The target is a DUF3795 domain-containing protein from the PVC group.

Target sequence: MEIAFCGIFCAACELHLKGNKDGKKCKGCTHPSMESKCAVFLCAKEKKVVNCGLCDSFESCEKLIKHHEKPLYRQVARRTCARVKKDGLAAAAAELKTRWTCAACGKLFPWNTTGTCPHCGKQVAVLSEKDG

Starting minibinder: GNGTSEDSNLERALIFLEEFNQELEELEDDFSDEEEKDAKAILSALVWAIEVVLLYHQANGLPISPEIQALFAKIGKTYAATEKKLERKRKRRQ

A model of the two together, with the target as the first chain:
């Protein structure tokens, strides 16, 4: 799964790409094990939507608005959900995959990068308010 | 009405069904307590994803295609097999 219920792009998440301190990789925010850990996941499941952008209450949902308020990567996730609402999951995922693929080596790099691709060292754009 | 957003629910739910079913099929008989917890969550998620598919068809007045019917039958078999694995693990703890 590339885009979480809440709009985080899991395919470029450091925990998914590199793993935690023990090297164990996150299965992604859409994996059913997240239900007990994430209230947004549970709500999306109860509403029977695969992304919060597809929920009729997306614009007004206070739980989701608060979830997306901070930090920057969650603010970007809200704009991603809006993109999913407008253009659908497939179009949103394709654009994000292009954004987080290093043009020099063709590998995904994590959206929390400090400005260099961890695979080849070429400069890449850091996460900004223009993303999502 | 159906736009790219509503079709996204169907398409993603079908992907969930395939991926979650595959994870259960890969479950070894000697699975860990963590895998047991995950398997229980996946069983619930399979039911949920089937409901998403059914709601899409109901809302759009569409019949369930033979292909989707076959997918549901496959999931039913995996669901039952997984419940048996979970039951055996519970009995081993006693």
């Amino acid at each position: 799964m590339e885009i979480a219920f809440c709009g985080i792009f899991c395919a470029a998440c450091e925990l998914h790409l590199k793993g935690n301190k023990d090297g164990k990789k996150c299965k992604g925010c859409t994996h059913p094990s997240m239900e007990s850990k994430c209230a947004v996941f549970l709500c999306a499941k109860e509403k029977k939507v695969v992304n919060c952008g597809l929920c009729d209450s997306f614009e007004s949902c206070e739980k989701l608005i608060k979830h997306h308020e901070k930090p920057l990567y969650r603010q970007v996730a809200r704009r991603t959900c809006a993109r999913v609402k407008k253009d659908g999951l497939a179009a949103a995922a394709a654009e994000l995959k292009t954004r987080w693929t290093c043009a020099a080596c063709g590998k995904l790099f994590p959206w929390n990068t400090t400005g260099t691709c961890p695979h080849c060292g070429k400069q890449v754009a850091v996460l900004s308010e223009k993303d999502g | 009405g159906n736009g790219t957003s509503e079709d996204s629910n169907l398409e993603r739910a079908l992907i969930f069904l395939e991926e979650f079913n595959q994870e259960l099929e890969e479950l070894e008989d000697d699975f860990s307590d963590e895998e047991e917890k995950d398997a229980k969550a996946i069983l619930s998620a399979l039911v949920w994803a089937i409901e998403v598919v059914l709601l899409y068809h109901q809302a759009n007045g569409l019949p369930i295609s033979p292909e989707i019917q076959a997918l549901f039958a496959k999931i039913g078999k995996t669901y039952a097999a997984t419940e048996k694995k979970l039951e055996r693990k519970r009995k081993r703890r006693q």

All structures and binding outcomes here are computed predictions, with no affinity measurements behind them.

What does N9T+I42R do to the starting design? Binder Asn9, in helix 1, hydrogen-bonds to the backbone of target Val50, while Ile42, in helix 2, rests against target His31 and Pro32.

The variant is predicted to bind far worse and cannot be placed reliably. Threonine may be too short for the bond, or arginine may suit the packed site poorly.

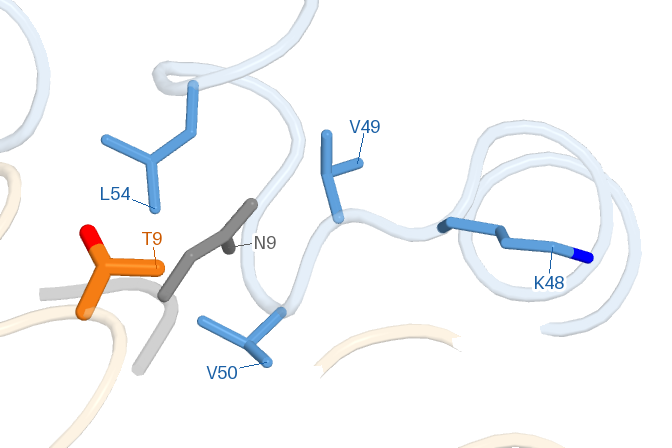
N9T overlaid on the earlier pose near target Val49 and Val50, with the old side chain gray, the new one orange and target residues blue. Here and below, any dashes link polar atoms that lie close in one sampled model; a bond that most other predictions lack is treated as absent in the text.

How does T4S+S5D+D38W fare? Binder Thr4 grazes target Lys86 to Gly88, and Ser5 grazes target Leu54 and Lys85. In helix 2, Asp38 forms a salt bridge with target Lys27 and touches His31.

It is far inferior by the score, with no dependable pose. Trading a charge pair for a bulky ring is a plausible cause.

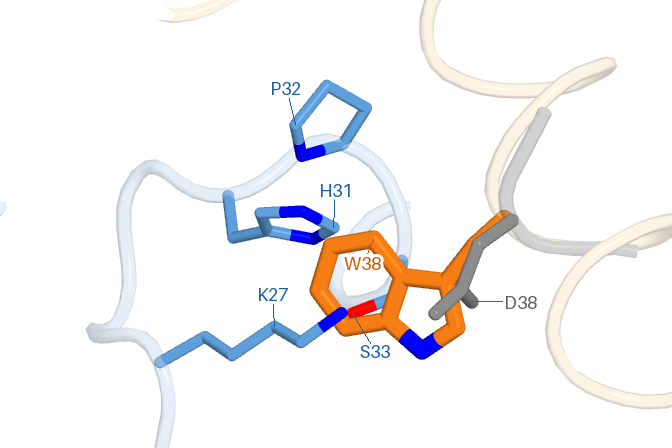
D38W overlaid on the earlier pose near target Lys27 and His31.

What follows from R12E+A41F+L55K? Binder Arg12 lies against target Met1, Val50 and Leu89. In helix 2, Ala41 meets target Pro32 and Leu55 meets target Lys48.

The variant is predicted to bind worse, and its placement is uncertain. Glutamate may cover the nonpolar patch poorly, phenylalanine may crowd Pro32, and lysine may repel Lys48.

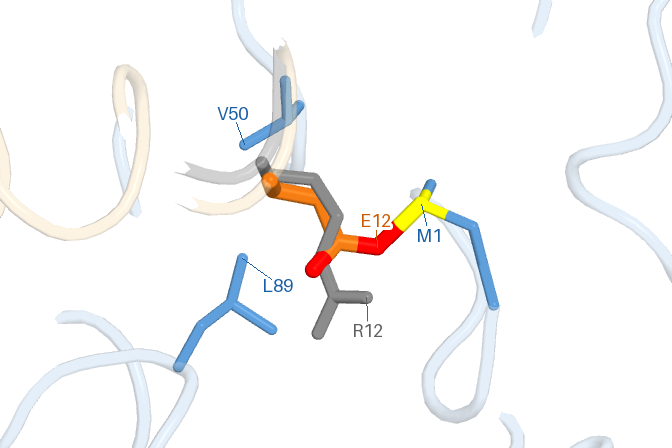
R12E beside target Met1, Val50 and Leu89.

What happens when N9Q lengthens the binder amide that bonds to the backbone of target Val50?

This variant is predicted to bind far better and becomes the working design. Gln9 hydrogen-bonds to the backbones of target Lys48 and Val50 and nestles against Val49, Val50 and Leu54. The extra methylene probably supplies both reach and packing surface.

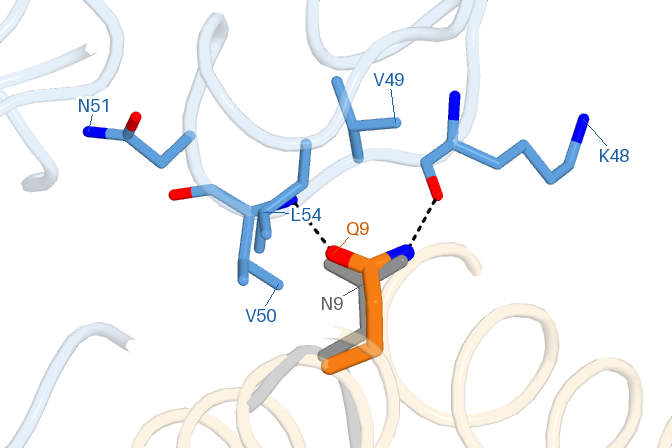
N9Q among target Lys48, Val49, Val50 and Leu54.

How does helix 2 respond to A41L+A45P? Both binder alanines sit against target Pro32.

The result is far inferior by the score, and no reliable pose emerges. Proline probably disrupts the helix, though leucine may also be too large.

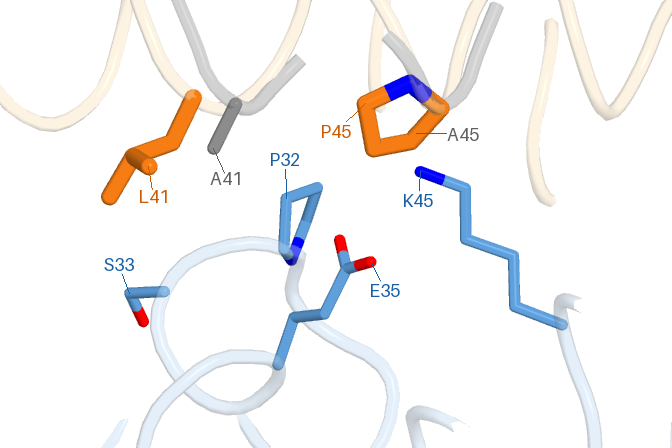
A41L+A45P near target Pro32, Ser33 and Lys45.

What is the effect of E19L, where binder Glu19 in helix 1 touches target Met1?

Predicted binding is about the same, so Glu19 stays. Leucine also touches Met1, suggesting that either side chain can provide this contact.

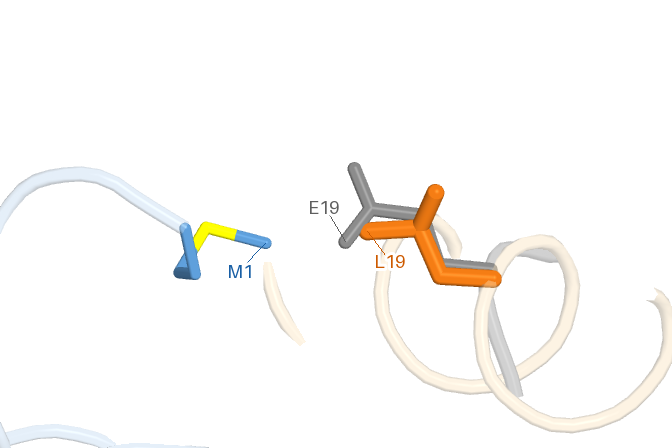
E19L beside target Met1.

What comes of E23D+A41Q? Binder Glu23, in helix 1, pairs with target Lys27 and both hydrogen-bonds to and leans on His31. Binder Ala41 touches target Pro32.

The variant is predicted to bind worse. Gln41 still meets Pro32, but Asp23 makes no lasting contact, and binder Ser44 loses its hydrogen bond to target Lys45. Aspartate seems too short to reach glutamate's partners, although Gln41 may share the blame.

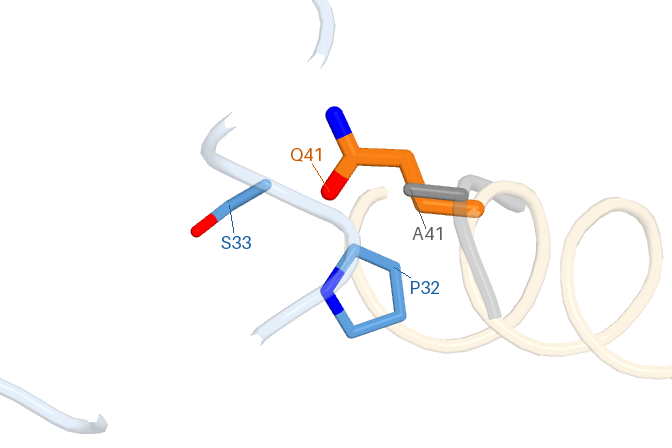
A41Q beside target Pro32 and Ser33.

How does D38L+A41V compare with the working design? Binder Asp38 pairs with target Lys27, and binder Ala41 lies against target Pro32.

By the score it is far inferior, and its pose is unresolved. Leucine cannot form the salt bridge, and branched valine may fit the helix less well than alanine.

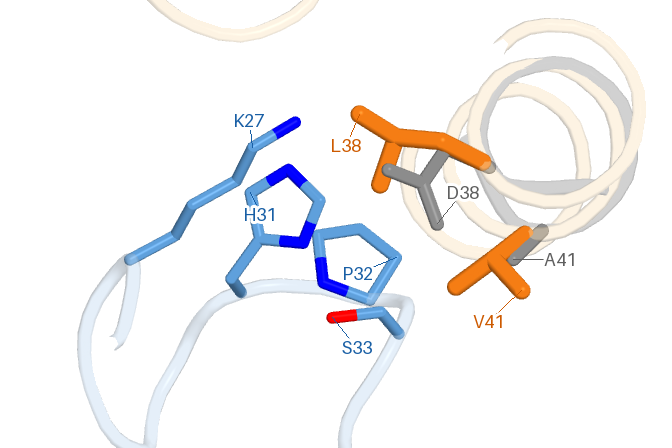
D38L+A41V overlaid on the earlier pose near target Lys27, His31 and Pro32.

What does S5A+R12Y+A45F bring? Binder Ser5 brushes target Leu54, Val84 and Lys85, Arg12 rests on target Val50 and Leu89, and Ala45 touches target Pro32.

The variant is predicted to bind better, and all these mutations join the working design. Phe45 reaches target Phe5, Pro32, Phe41 and Lys45, Tyr12 covers target Met1, Val50 and Leu89, and Ala5 only skims Leu54. Elsewhere, binder Glu19 gains a hydrogen bond to the Met1 backbone, and binder Phe20 and Trp48 gain contact with target His31 and Val49, respectively. The new rings likely bury more nonpolar surface, but no mutation can be credited alone.

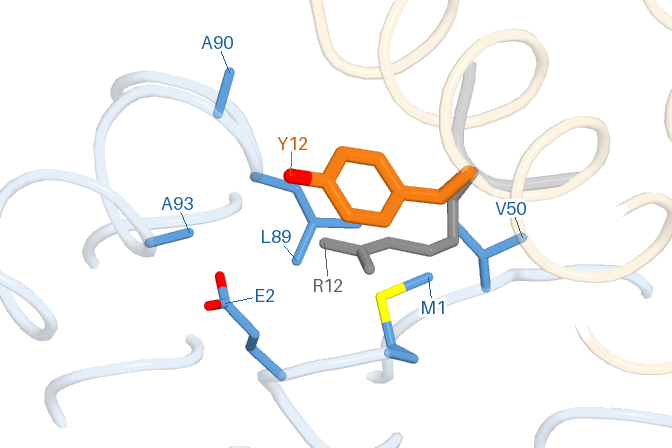
R12Y beside target Met1, Val50 and Leu89.

What about S32T, at a binder loop residue with no persistent target contact?

The score is essentially unchanged, and Ser32 stays. Threonine also makes no lasting contact, which probably explains the tie.

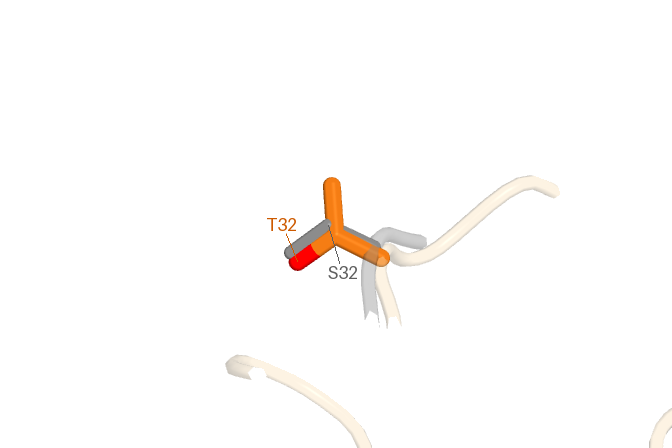
S32T, with no target residue near enough to draw.

How does L55I turn out, given that binder Leu55 lies along target Lys48?

It is predicted to bind about equally well, and Leu55 is retained. Isoleucine keeps the contact, so either shape apparently suits the lysine's hydrocarbon stem.

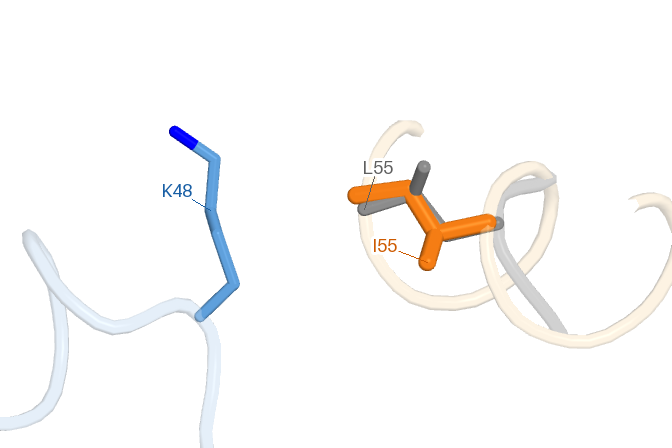
L55I beside target Lys48.

What results from E19R+D38A+A41M? Binder Glu19 bonds to the backbone of target Met1, Asp38 engages target Lys27 and His31, and Ala41 meets target Pro32.

This variant is predicted to bind far worse, with no trustworthy placement. Losing the Asp38 charge is again a suspect, though the other mutations could contribute.

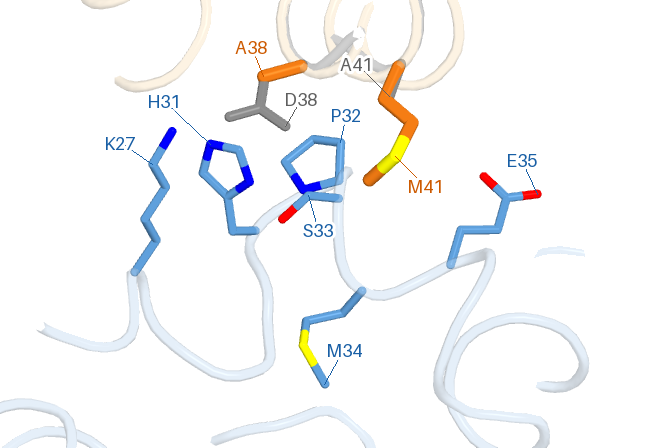
D38A+A41M overlaid on the earlier pose near target Lys27, His31 and Pro32.

Where does F20Q+F45L+W48D lead? Binder Phe20 covers target His31 and Pro32, and Phe45 spans target Phe5, Pro32, Phe41 and Lys45. Binder Trp48 contacts target Phe5, Lys45, Lys48 and Val49 and bonds to the Lys45 backbone.

It proves far inferior by the score and has no convincing pose. Removing these rings together probably strips out the nonpolar core of the interface.

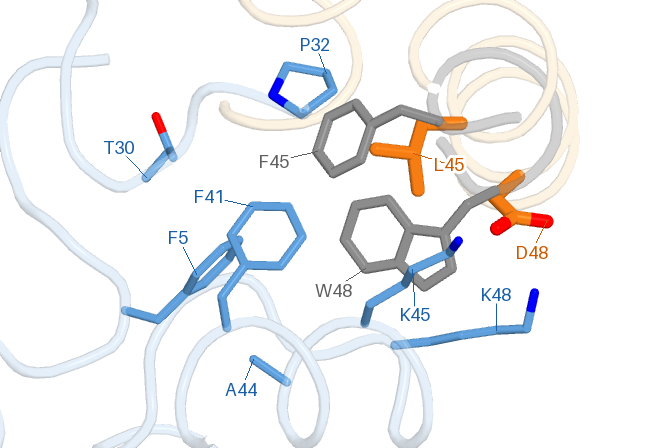
F45L+W48D near target Phe5, Pro32, Phe41 and Lys45.

How does N2M+S8N+E34A perform? Binder Asn2 has no stable target contact, Ser8 touches target Leu89 and bonds to its backbone, and Glu34, in helix 2, forms a salt bridge with target Lys24.

The variant is predicted to bind far worse. Met2 stays unengaged, Asn8 keeps the hydrogen bond but loses the packing, and Ala34 gives up the salt bridge. Either loss could matter, and this trial cannot separate them.

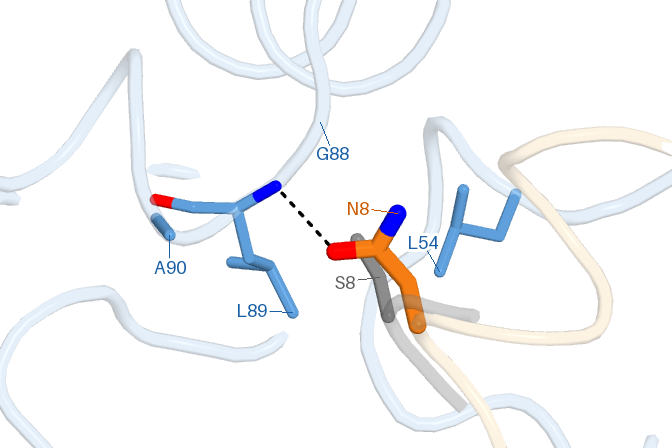
S8N near target Gly88, Leu89 and Ala90.

What does F20Y+A59K change? Binder Phe20, in helix 1, rests on target His31 and Pro32, while Ala59, in helix 2, has no regular target partner.

The variant is superior by the score and becomes the working design. Tyr20 preserves the packing and adds hydrogen bonds to target Thr30 and to the backbones of Thr30 and His31. Lys59 makes no lasting contact, so the hydroxyl is the likelier cause, though it is not tested alone.

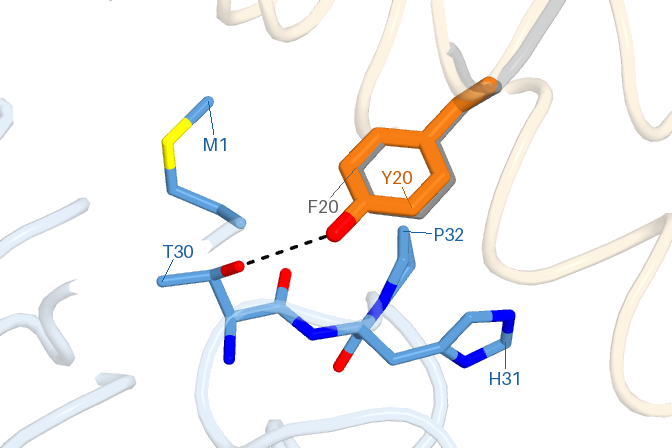
F20Y beside target Thr30, His31 and Pro32.

What happens with S8D+Y20A+E34D? Binder Ser8 engages target Leu89, Tyr20 spans target Thr30 to Pro32, and Glu34 pairs with target Lys24.

The variant is predicted to bind worse. Asp8 keeps the backbone bond and touches target Gly88 and Leu89, but Ala20 loses its partners and Asp34 scarcely reaches Lys24. Binder Thr4, Phe45 and Trp48 also lose contact with target Asp87, Phe5 and Val49, respectively. The shorter side chains at 20 and 34 probably account for the decline.

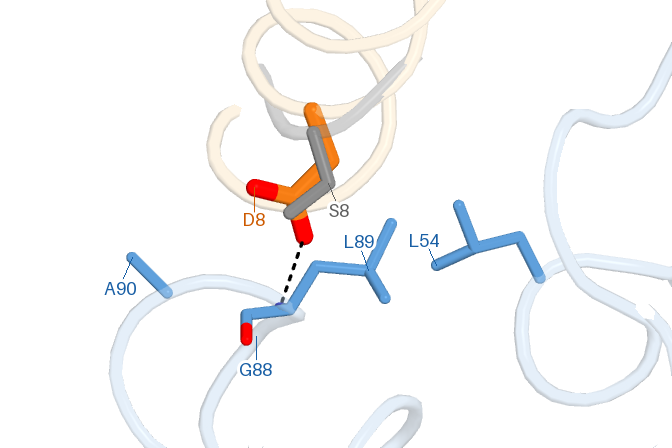
S8D near target Gly88, Leu89 and Ala90.

The best design overall carries S5A+N9Q+R12Y+F20Y+A45F+A59K. It is predicted to bind far better than the start, with a confidently modelled interface.

Final sequence: GNGTAEDSQLEYALIFLEEYNQELEELEDDFSDEEEKDAKAILSFLVWAIEVVLLYHQKNGLPISPEIQALFAKIGKTYAATEKKLERKRKRRQ

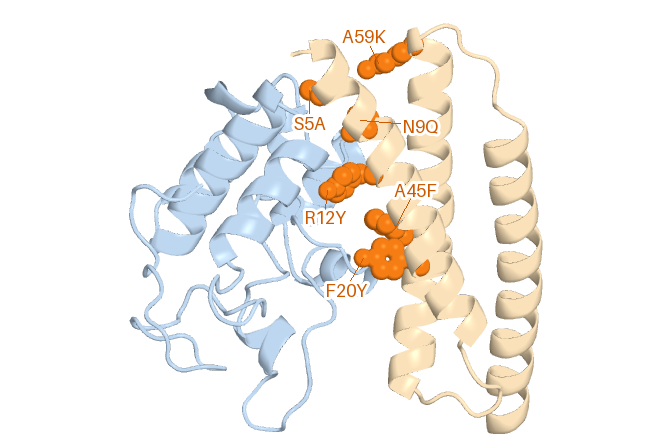
The final complex, with the target pale blue, the binder pale orange and side chains that differ from the start as orange spheres.

Against this target, the predictions favor an aromatic core bordered by polar groups long enough to reach their partners. Binder Tyr12 and Phe16 cover the patch around target Met1 and Val50, while binder Phe45 and Trp48 share target Phe5 and Lys45. Hydrogen bonds to the target backbone come from binder Ser8, Gln9 and Tyr20, among others, with glutamine at 9 the only gain shown in isolation. Acidic side chains suit the target's lysines: binder Glu23 and Asp38 pair with Lys27, Glu34 with Lys24, and Glu51 with Lys48. Leucine at binder position 19, threonine at 32 and isoleucine at 55 are tolerated.

The predictions disfavor shortening or neutralizing the acids at binder positions 23, 34 and 38, removing the core rings, putting proline in helix 2, and enlarging Ala41 or charging position 42 beside target Pro32. Each of these cautions is inferred from mutations made in combination.